# A minibinder for a bacterial DUF1499 domain-containing protein

The starting design was a helical minibinder of 70 residues, set against a mostly loop-and-strand surface of a bacterial DUF1499 domain-containing protein. All structures and binding effects described here were computed predictions, not measurements.

Target sequence: MRTRRLPDCPRTPNCVSSQASDPRQHVPPLELTGPTEGAMNRVSKIVLSLPGARLVSATDTYLHARVSTRWLRFVDDLELLLDPEAGLIHVRSASRVGRWDLGANRRRVETLRRKLEV

Starting binder sequence: DEEELKNDIKELRYMMSTLKKKMGLPSLIEKLTDADVLEFLEQYLAAGANPGKFVPIMMKFIKDFAKENQ

The predicted pose of the binder on its target:
Amino acid sequence: MRTRRLPDCPRTPNCVSSQASDPRQHVPPLELTGPTEGAMNRVSKIVLSLPGARLVSATDTYLHARVSTRWLRFVDDLELLLDPEAGLIHVRSASRVGRWDLGANRRRVETLRRKLEV
Amino acid sequence: DEEELKNDIKELRYMMSTLKKKMGLPSLIEKLTDADVLEFLEQYLAAGANPGKFVPIMMKFIKDFAKENQ
């Protein structure tokens, strides 16, 4: 089944999403630049360049990566949903453990935004 | 390895800065050095590297650091 929406954020301060209605959890979607053909390949390369990132699953429009800190032992889920018609990438970044991420998930999304700018 | 440690230290500096602001500490001029960040990491690892204890351990570290430098 192909997902058109990313999972909702829980009510914890360690999740951000471009589809969240709560401003405390909301981030702007990322921009999808370049041709639609091969878009996921280009996006995947950038996501997997993040320190500690590894692929969990991917389709032509959906990417799930897990991002971990070796010594701090945090494990976060990073999910992207490409929307080529809108020219956007929806994003969700959420910690699997703990309750407070001290801004880590939001910083990760901003790092991706900068890396995706061409 | 060294690259993973470097990235974790960088993330720690951002987290410490964020937590200091949330704690409402007086304006502190001192900057945490890499040695200070490594000292925190050593305390965290010695306590078992439990993410559920991360924030309490960091709060105590920041309070102690502020006392010793003011």
């Amino acid at each position: 089944m192909r997902t058109r929406r990313l999972p909702d954020c829980p009510r914890t301060p360690n999740c951000v999403s471009s589809q969240a209605s709560d401003p405390r959890q909301h981030v702007p979607p990322l921009e999808l630049t370049g041709p639609t053909e091969g878009a996921m390949n280009r996006v995947s390369k950038i996501v997997l360049s993040l320190p500690g990132a590894r692929l969990v699953s991917a389709t032509d429009t959906y990417l799930h990566a897990r991002v971990s800190t070796r010594w701090l032992r945090f494990v976060d889920d990073l999910e992207l949903l490409l929307d080529p018609e809108a020219g956007l990438i929806h994003v969700r970044s959420a910690s699997r453990v703990g309750r407070w991420d001290l801004g880590a998930n939001r910083r990760r999304v901003e790092t991706l935004r900068r890396k995706l700018e061409v | 390895d060294e690259e993973e440690l470097k990235n974790d230290i960088k993330e720690l500096r951002y987290m410490m800065s964020t937590l200091k602001k949330k704690m409402g500490l007086p304006s502190l001029i001192e900057k945490l050095t890499d040695a200070d960040v490594l000292e925190f990491l050593e305390q965290y690892l010695a306590a078992g590297a439990n993410p559920g204890k991360f924030v309490p351990i960091m709060m105590k570290f920041i309070k102690d650091f502020a006392k010793e430098n003011q």

The binder's first helix ran past the target's Arg70, Trp71, Leu72, Phe74 and Leu102, with binder Asp8 hydrogen-bonded to the target backbone and binder Glu11 paired with target Arg107. Its third helix met target Trp71 and Leu72, and its fourth met target Phe74, Trp100 and Leu102. Each mutant carried one or more swaps in the binder and was compared with the current lead, initially this design.

1. The swaps were leucine 5 to tyrosine, tyrosine 44 to asparagine and leucine 45 to valine. Leu5 had rested on target Trp71 and Leu45 had grazed it, while Tyr44 had lain against target Leu72 and hydrogen-bonded to its backbone. Predicted affinity was far lower, and no reliable complex emerged. Asparagine may have been too short to replace Tyr44, though the other swaps could share the blame.

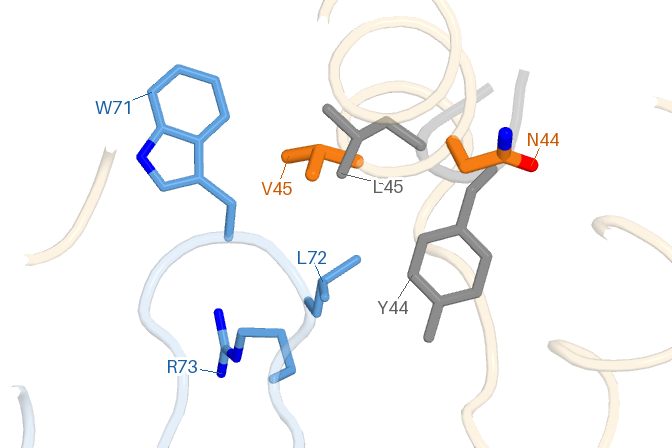
Tyrosine 44 to asparagine and leucine 45 to valine near Trp71, Leu72 and Arg73, with old side chains gray, new ones orange and target residues blue. In every panel, a dashed line is a polar contact in that particular model; the text goes by what most predictions agree on, which may be fewer bonds.

2. A single swap took leucine 45, in the third helix at the edge of target Trp71, to lysine. The mutant ranked about the same and was not kept. Lys45 lay against the indole ring, where its methylene groups could plausibly stand in for leucine.

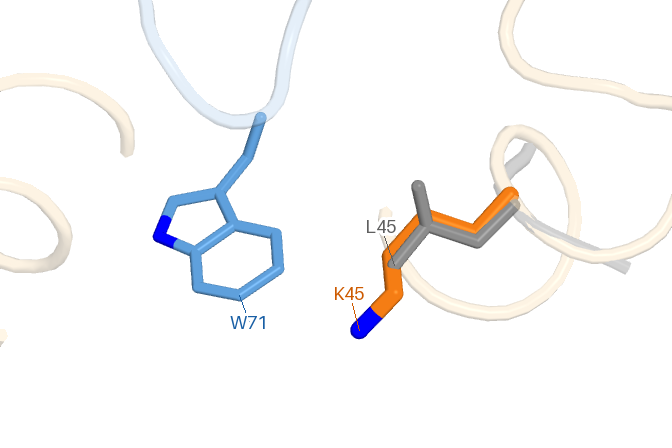
Leucine 45 to lysine beside target Trp71.

3. Near the start of the first helix, glutamate 4, which touched target Arg70, was changed to aspartate. This was a better predicted binder and became the current lead. Asp4 formed a salt bridge with Arg70, and binder Asp8 gained a hydrogen bond to the backbone of target Leu72. The shorter acid may have let the helix settle more favorably against this loop.

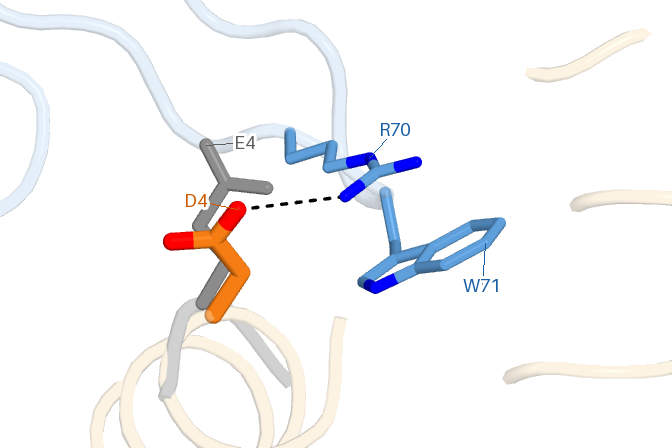
Glutamate 4 to aspartate, with target Arg70 and Trp71.

4. This mutant combined leucine 12 to arginine, leucine 45 to methionine and methionine 58 to alanine. Leu12 had met target Leu72, Leu45 had met target Trp71, and Met58 had brushed target Leu102. It ranked far worse and could not be placed with confidence. A bulky, charged group at the nonpolar Leu72 contact was the likeliest cause.

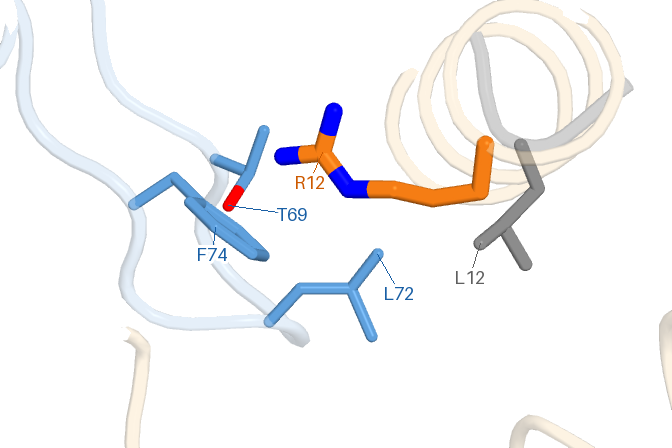
Leucine 12 to arginine among target Thr69, Leu72 and Phe74.

5. Tyrosine 14, lying against target Arg107 from the first helix, became glutamate. Predicted affinity was essentially unchanged, and the current lead stood. Glu14 still touched Arg107 but made no salt bridge, so the opposite charges apparently brought no net gain over the ring.

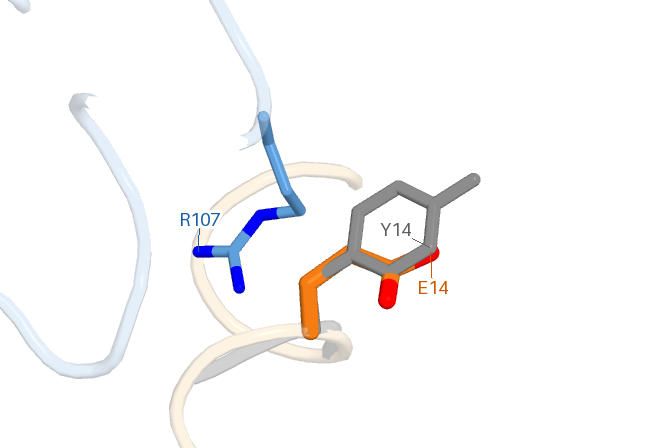
Tyrosine 14 to glutamate next to target Arg107.

6. Tyrosine 14 to glutamate was joined by lysine 22 to phenylalanine and leucine 45 to isoleucine. Tyr14 had touched target Arg107 and Leu45 target Trp71, whereas Lys22 had no lasting partner. The mutant ranked higher, and all three swaps were carried forward. Phe22 reached target Trp100, as did binder Leu19, and binder Phe54 met target Leu102. Glu14 stayed on Arg107, while Ile45 only skimmed Trp71. Since Glu14 alone had been neutral, the new aromatic contact was an attractive, though unproven, explanation.

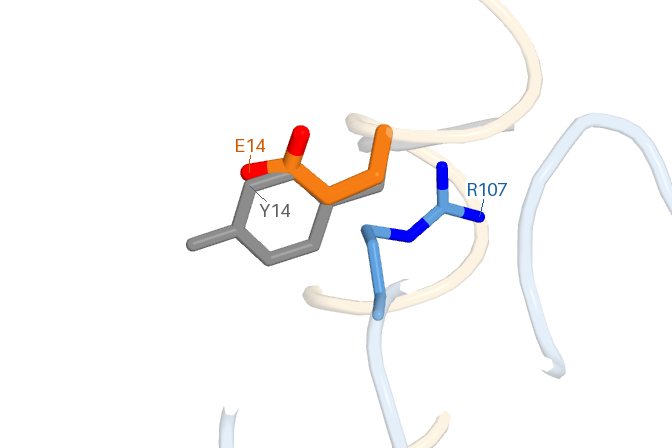
Tyrosine 14 to glutamate, drawn with target Arg107.

7. Three swaps fell in the first helix: aspartate 4 to glutamate, isoleucine 9 to leucine and methionine 15 to glutamine. Asp4 had paired with target Arg70, Ile9 had no steady target contact, and Met15 had sat against target Phe74 and Leu102. The result was a poorer predicted binder. Glu4 kept the salt bridge, so that bond alone could not explain aspartate's earlier advantage. Gln15 kept both neighbors, and binder Glu11 gained target Leu72. A polar amide between nonpolar groups was probably costly, and reversing the swap at position 4 may have contributed.

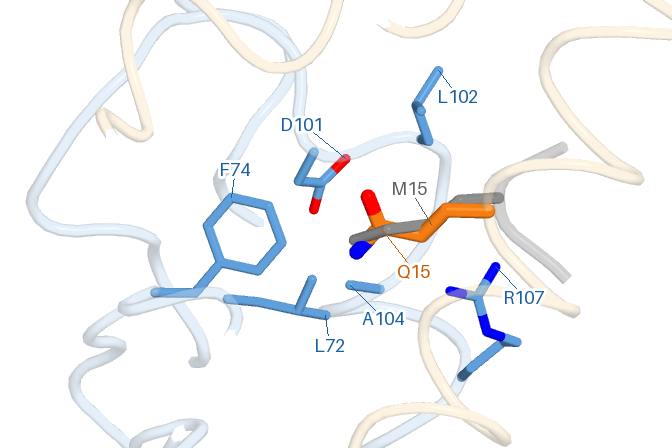
Methionine 15 to glutamine amid target Leu72, Phe74, Leu102 and Arg107.

8. Leucine 5 went to glutamine, phenylalanine 22 to leucine and leucine 41 to alanine. Both leucines had leaned on target Trp71, and Phe22 on target Trp100. The mutant ranked far lower. Gln5 and binder Ile45 touched Trp71, but Ala41 fell short, and Leu22 merely grazed target Leu102. Binder Leu19 lost Trp100, binder Phe54 lost Leu102, and binder Asp8 lost its bond to target Leu72. Thinner nonpolar cover on both tryptophans probably loosened the interface.

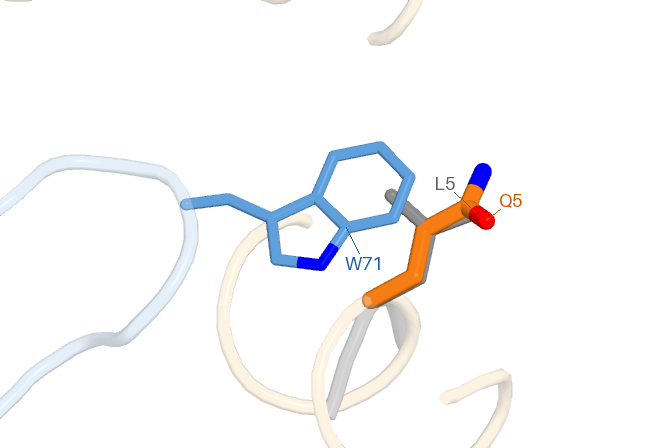
Leucine 5 to glutamine beside target Trp71.

9. The swaps here were leucine 12 to phenylalanine, leucine 19 to lysine and valine 55 to asparagine. Leu12 had contacted target Leu72, and the other two had covered target Trp100 and Leu102. Predicted affinity was much lower, with no dependable binding mode. Charged and polar groups likely suited that greasy patch badly, and Phe12 may have been too large.

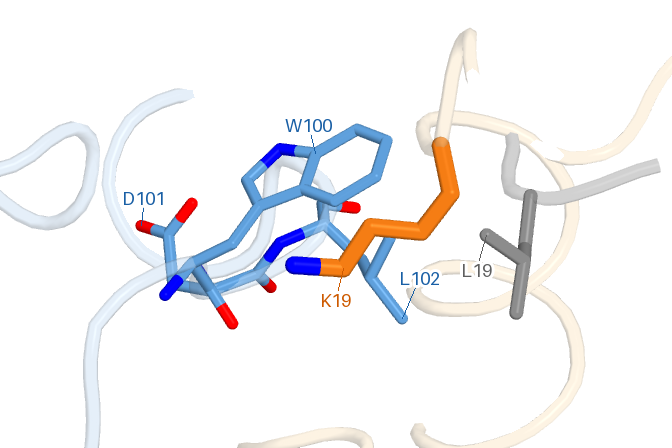
Leucine 19 to lysine, overlaid on the earlier design's pose, with target Trp100, Asp101 and Leu102.

10. Lysine 20 became methionine, asparagine 50 became aspartate and phenylalanine 54 became isoleucine. Only Phe54, in the fourth helix, had steady partners, target Phe74 and Leu102. The mutant ranked better and took over as the current lead. Ile54 kept Phe74, while binder Met58 took up Leu102. Binder Glu11 gained target Leu72, and binder Ile45 closed on target Trp71. The smaller residue at 54 may have allowed a snugger fit, although Met20 and Asp50, still without steady contacts, could have helped indirectly.

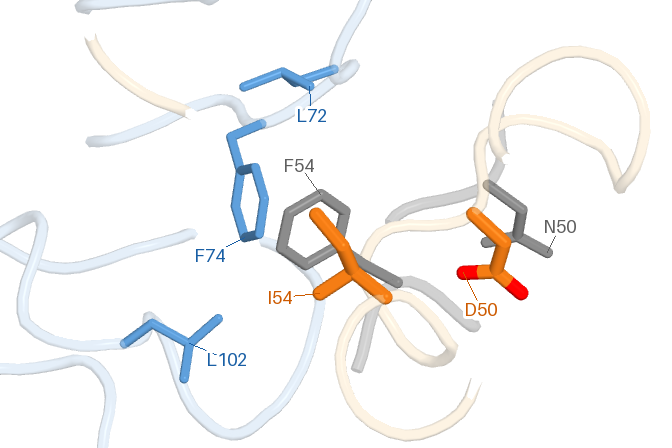
Phenylalanine 54 to isoleucine and asparagine 50 to aspartate, with target Leu72, Phe74 and Leu102.

11. Isoleucine 54, which abutted target Phe74, was changed to leucine. The ranking hardly moved, and isoleucine was retained. Leu54 made the same contact, suggesting that branching mattered little for an aliphatic residue of this size.

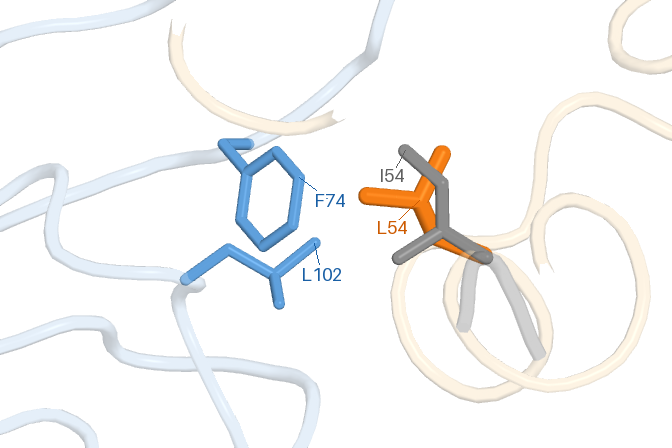
Isoleucine 54 to leucine near target Phe74 and Leu102.

12. This mutant carried aspartate 1 to serine, glutamate 11 to glycine and leucine 12 to phenylalanine. Asp1 had brushed target Arg70, Glu11 had formed a salt bridge with target Arg107, and both Glu11 and Leu12 had touched target Leu72. It was a far poorer predicted binder, and its position on the target was uncertain. Glycine removed the bridging acid and probably weakened the helix, while Phe12 may again have crowded Leu72.

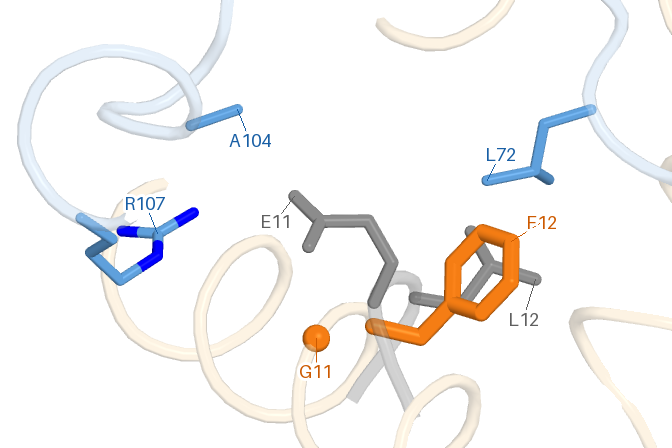
Glutamate 11 to glycine and leucine 12 to phenylalanine, with target Leu72, Ala104 and Arg107.

13. Aspartate 4 to leucine came with glutamate 11 to proline and phenylalanine 22 to leucine. The acids had paired with target Arg70 and Arg107, respectively, and Phe22 had rested on target Trp100. Predicted affinity fell far below that of the current lead. Both original salt bridges vanished, as did the contacts of Phe22 and binder Leu19 with Trp100 and of binder Asp8's side chain against target Leu72. Binder Glu14 now paired with Arg107 and binder Ala49 met target Arg73, evidently without making up the loss. Proline probably also distorted the helix.

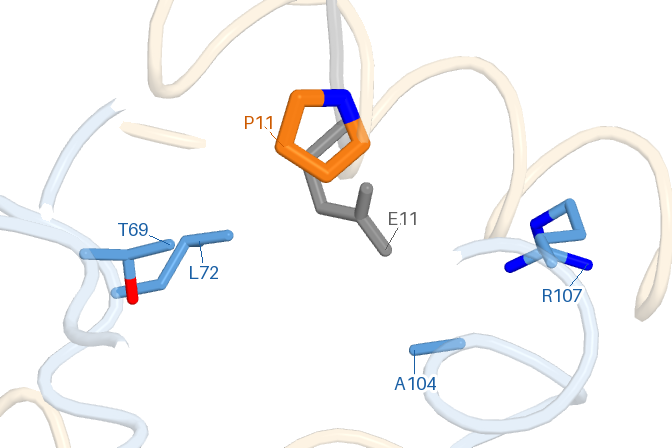
Glutamate 11 to proline near target Thr69, Leu72, Ala104 and Arg107.

14. Phenylalanine 22 was changed to leucine, leucine 41 to aspartate and tyrosine 44 to lysine. The old residues had engaged target Trp100, Trp71 and Leu72, in that order. The mutant ranked far worse, and modelling gave no trustworthy arrangement. Placing charges against Trp71 and Leu72, and removing the tyrosine's hydrogen bond, probably undid the third helix's hold.

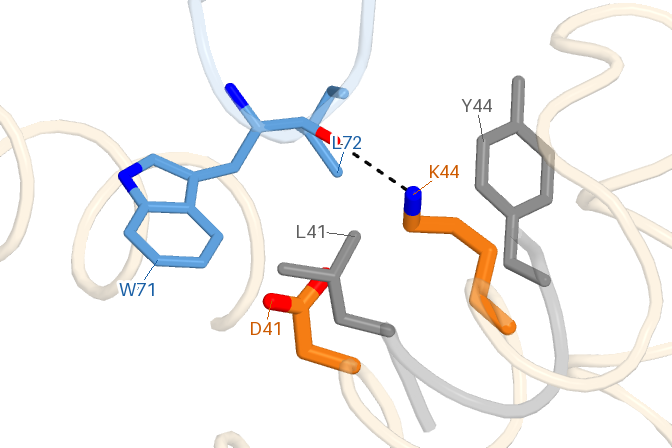
Tyrosine 44 to lysine and leucine 41 to aspartate facing target Trp71 and Leu72.

15. The swaps were glutamate 14 to lysine, leucine 41 to lysine and alanine 49 to glycine. Glu14 had touched target Arg107, Leu41 had touched target Trp71, and Ala49 had skirted target residues 71 to 73 from a loop. A much poorer predicted binder resulted. Both lysines kept those partners and binder Thr18 reached target Trp100, but binder Asp8 and Glu11 lost their contacts with target Leu72. Repulsion from Arg107, a charge at 41 or a floppier loop could each have shifted the binder.

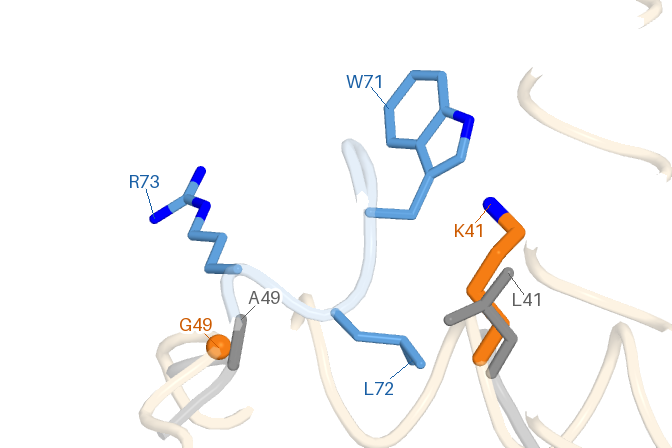
Leucine 41 to lysine and alanine 49 to glycine, with target Trp71, Leu72 and Arg73.

16. Aspartate 8 became methionine, leucine 12 tryptophan and alanine 49 leucine. Asp8 had hydrogen-bonded to the backbone of target Arg70, Trp71 and Leu72. Leu12 had met Leu72, and Ala49 had lightly touched the same stretch. The mutant ranked far lower and found no convincing placement. Methionine could not replace the carboxylate's bonds, and the added bulk probably obstructed the target loop.

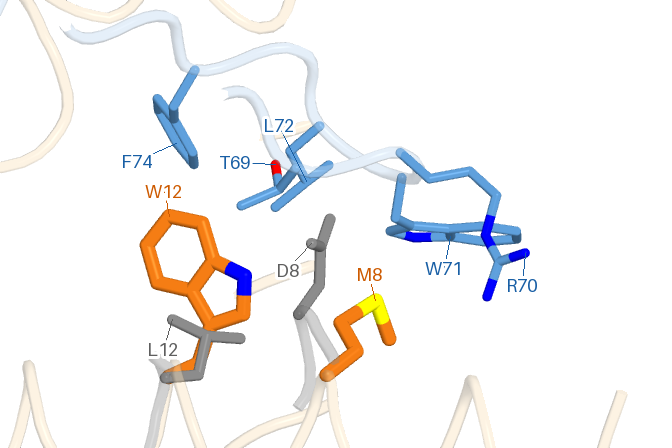
Aspartate 8 to methionine and leucine 12 to tryptophan along target Thr69 to Leu72 and Phe74.

17. Aspartate 8 went to tryptophan, glutamate 14 to tyrosine and tyrosine 44 to isoleucine. Asp8 and Tyr44 had both bonded to the backbone of the target's Arg70–Leu72 loop, and Glu14 had lain on target Arg107. Predicted affinity was far lower, and the binding geometry remained unresolved. Tyrosine and glutamate had earlier been interchangeable at 14, so losing the backbone anchors was the more likely cause.

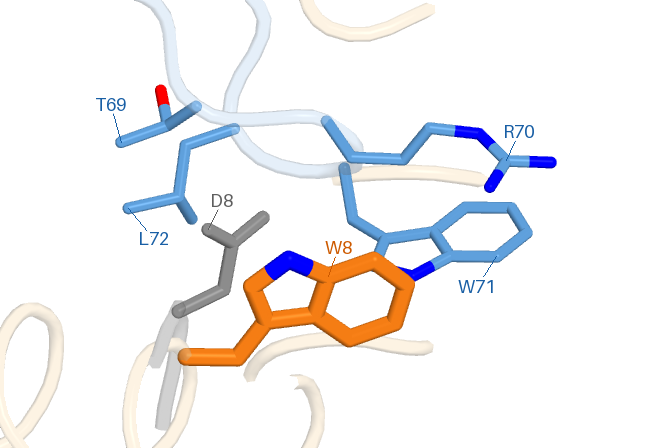
Aspartate 8 to tryptophan, overlaid on the earlier design's pose, with target Thr69, Arg70, Trp71 and Leu72.

The best design overall was mutant 10, which ranked far better than the start and had a confidently predicted interface. It carried Asp4, Glu14, Met20, Phe22, Ile45, Asp50 and Ile54, and its Thr18 hydrogen-bonded to target Arg107 and the backbone of target Leu102.

Final binder sequence: DEEDLKNDIKELREMMSTLMKFMGLPSLIEKLTDADVLEFLEQYIAAGADPGKIVPIMMKFIKDFAKENQ

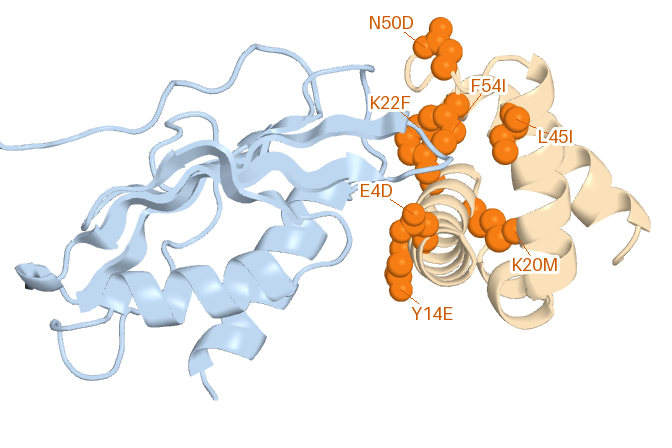
The final complex, with the target pale blue, the binder pale orange and side chains that differ from the start as orange spheres.

Against this target, the predictions favored polar anchors set among closely fitted nonpolar side chains. The binder's Asp8 and Tyr44 held the backbone of the target's Arg70–Leu72 loop, while acids at binder positions 4 (preferably aspartate) and 11 paired with target Arg70 and Arg107. Binder leucines at 5, 12 and 41 covered target Trp71 and Leu72. The target's Phe74, Trp100 and Leu102 were best served by binder Met15, Leu19, Phe22, Val55, Met58 and either isoleucine or leucine at 54. Binder position 14 accepted tyrosine or glutamate, and 45 tolerated lysine.

The predictions argued against replacing the backbone anchors, enlarging Leu12, shrinking Phe22, putting glycine or proline at 11, and placing polar or charged groups at 15, 19, 41 or 55. These warnings all came from combined swaps, so the cost of each change on its own remained an inference.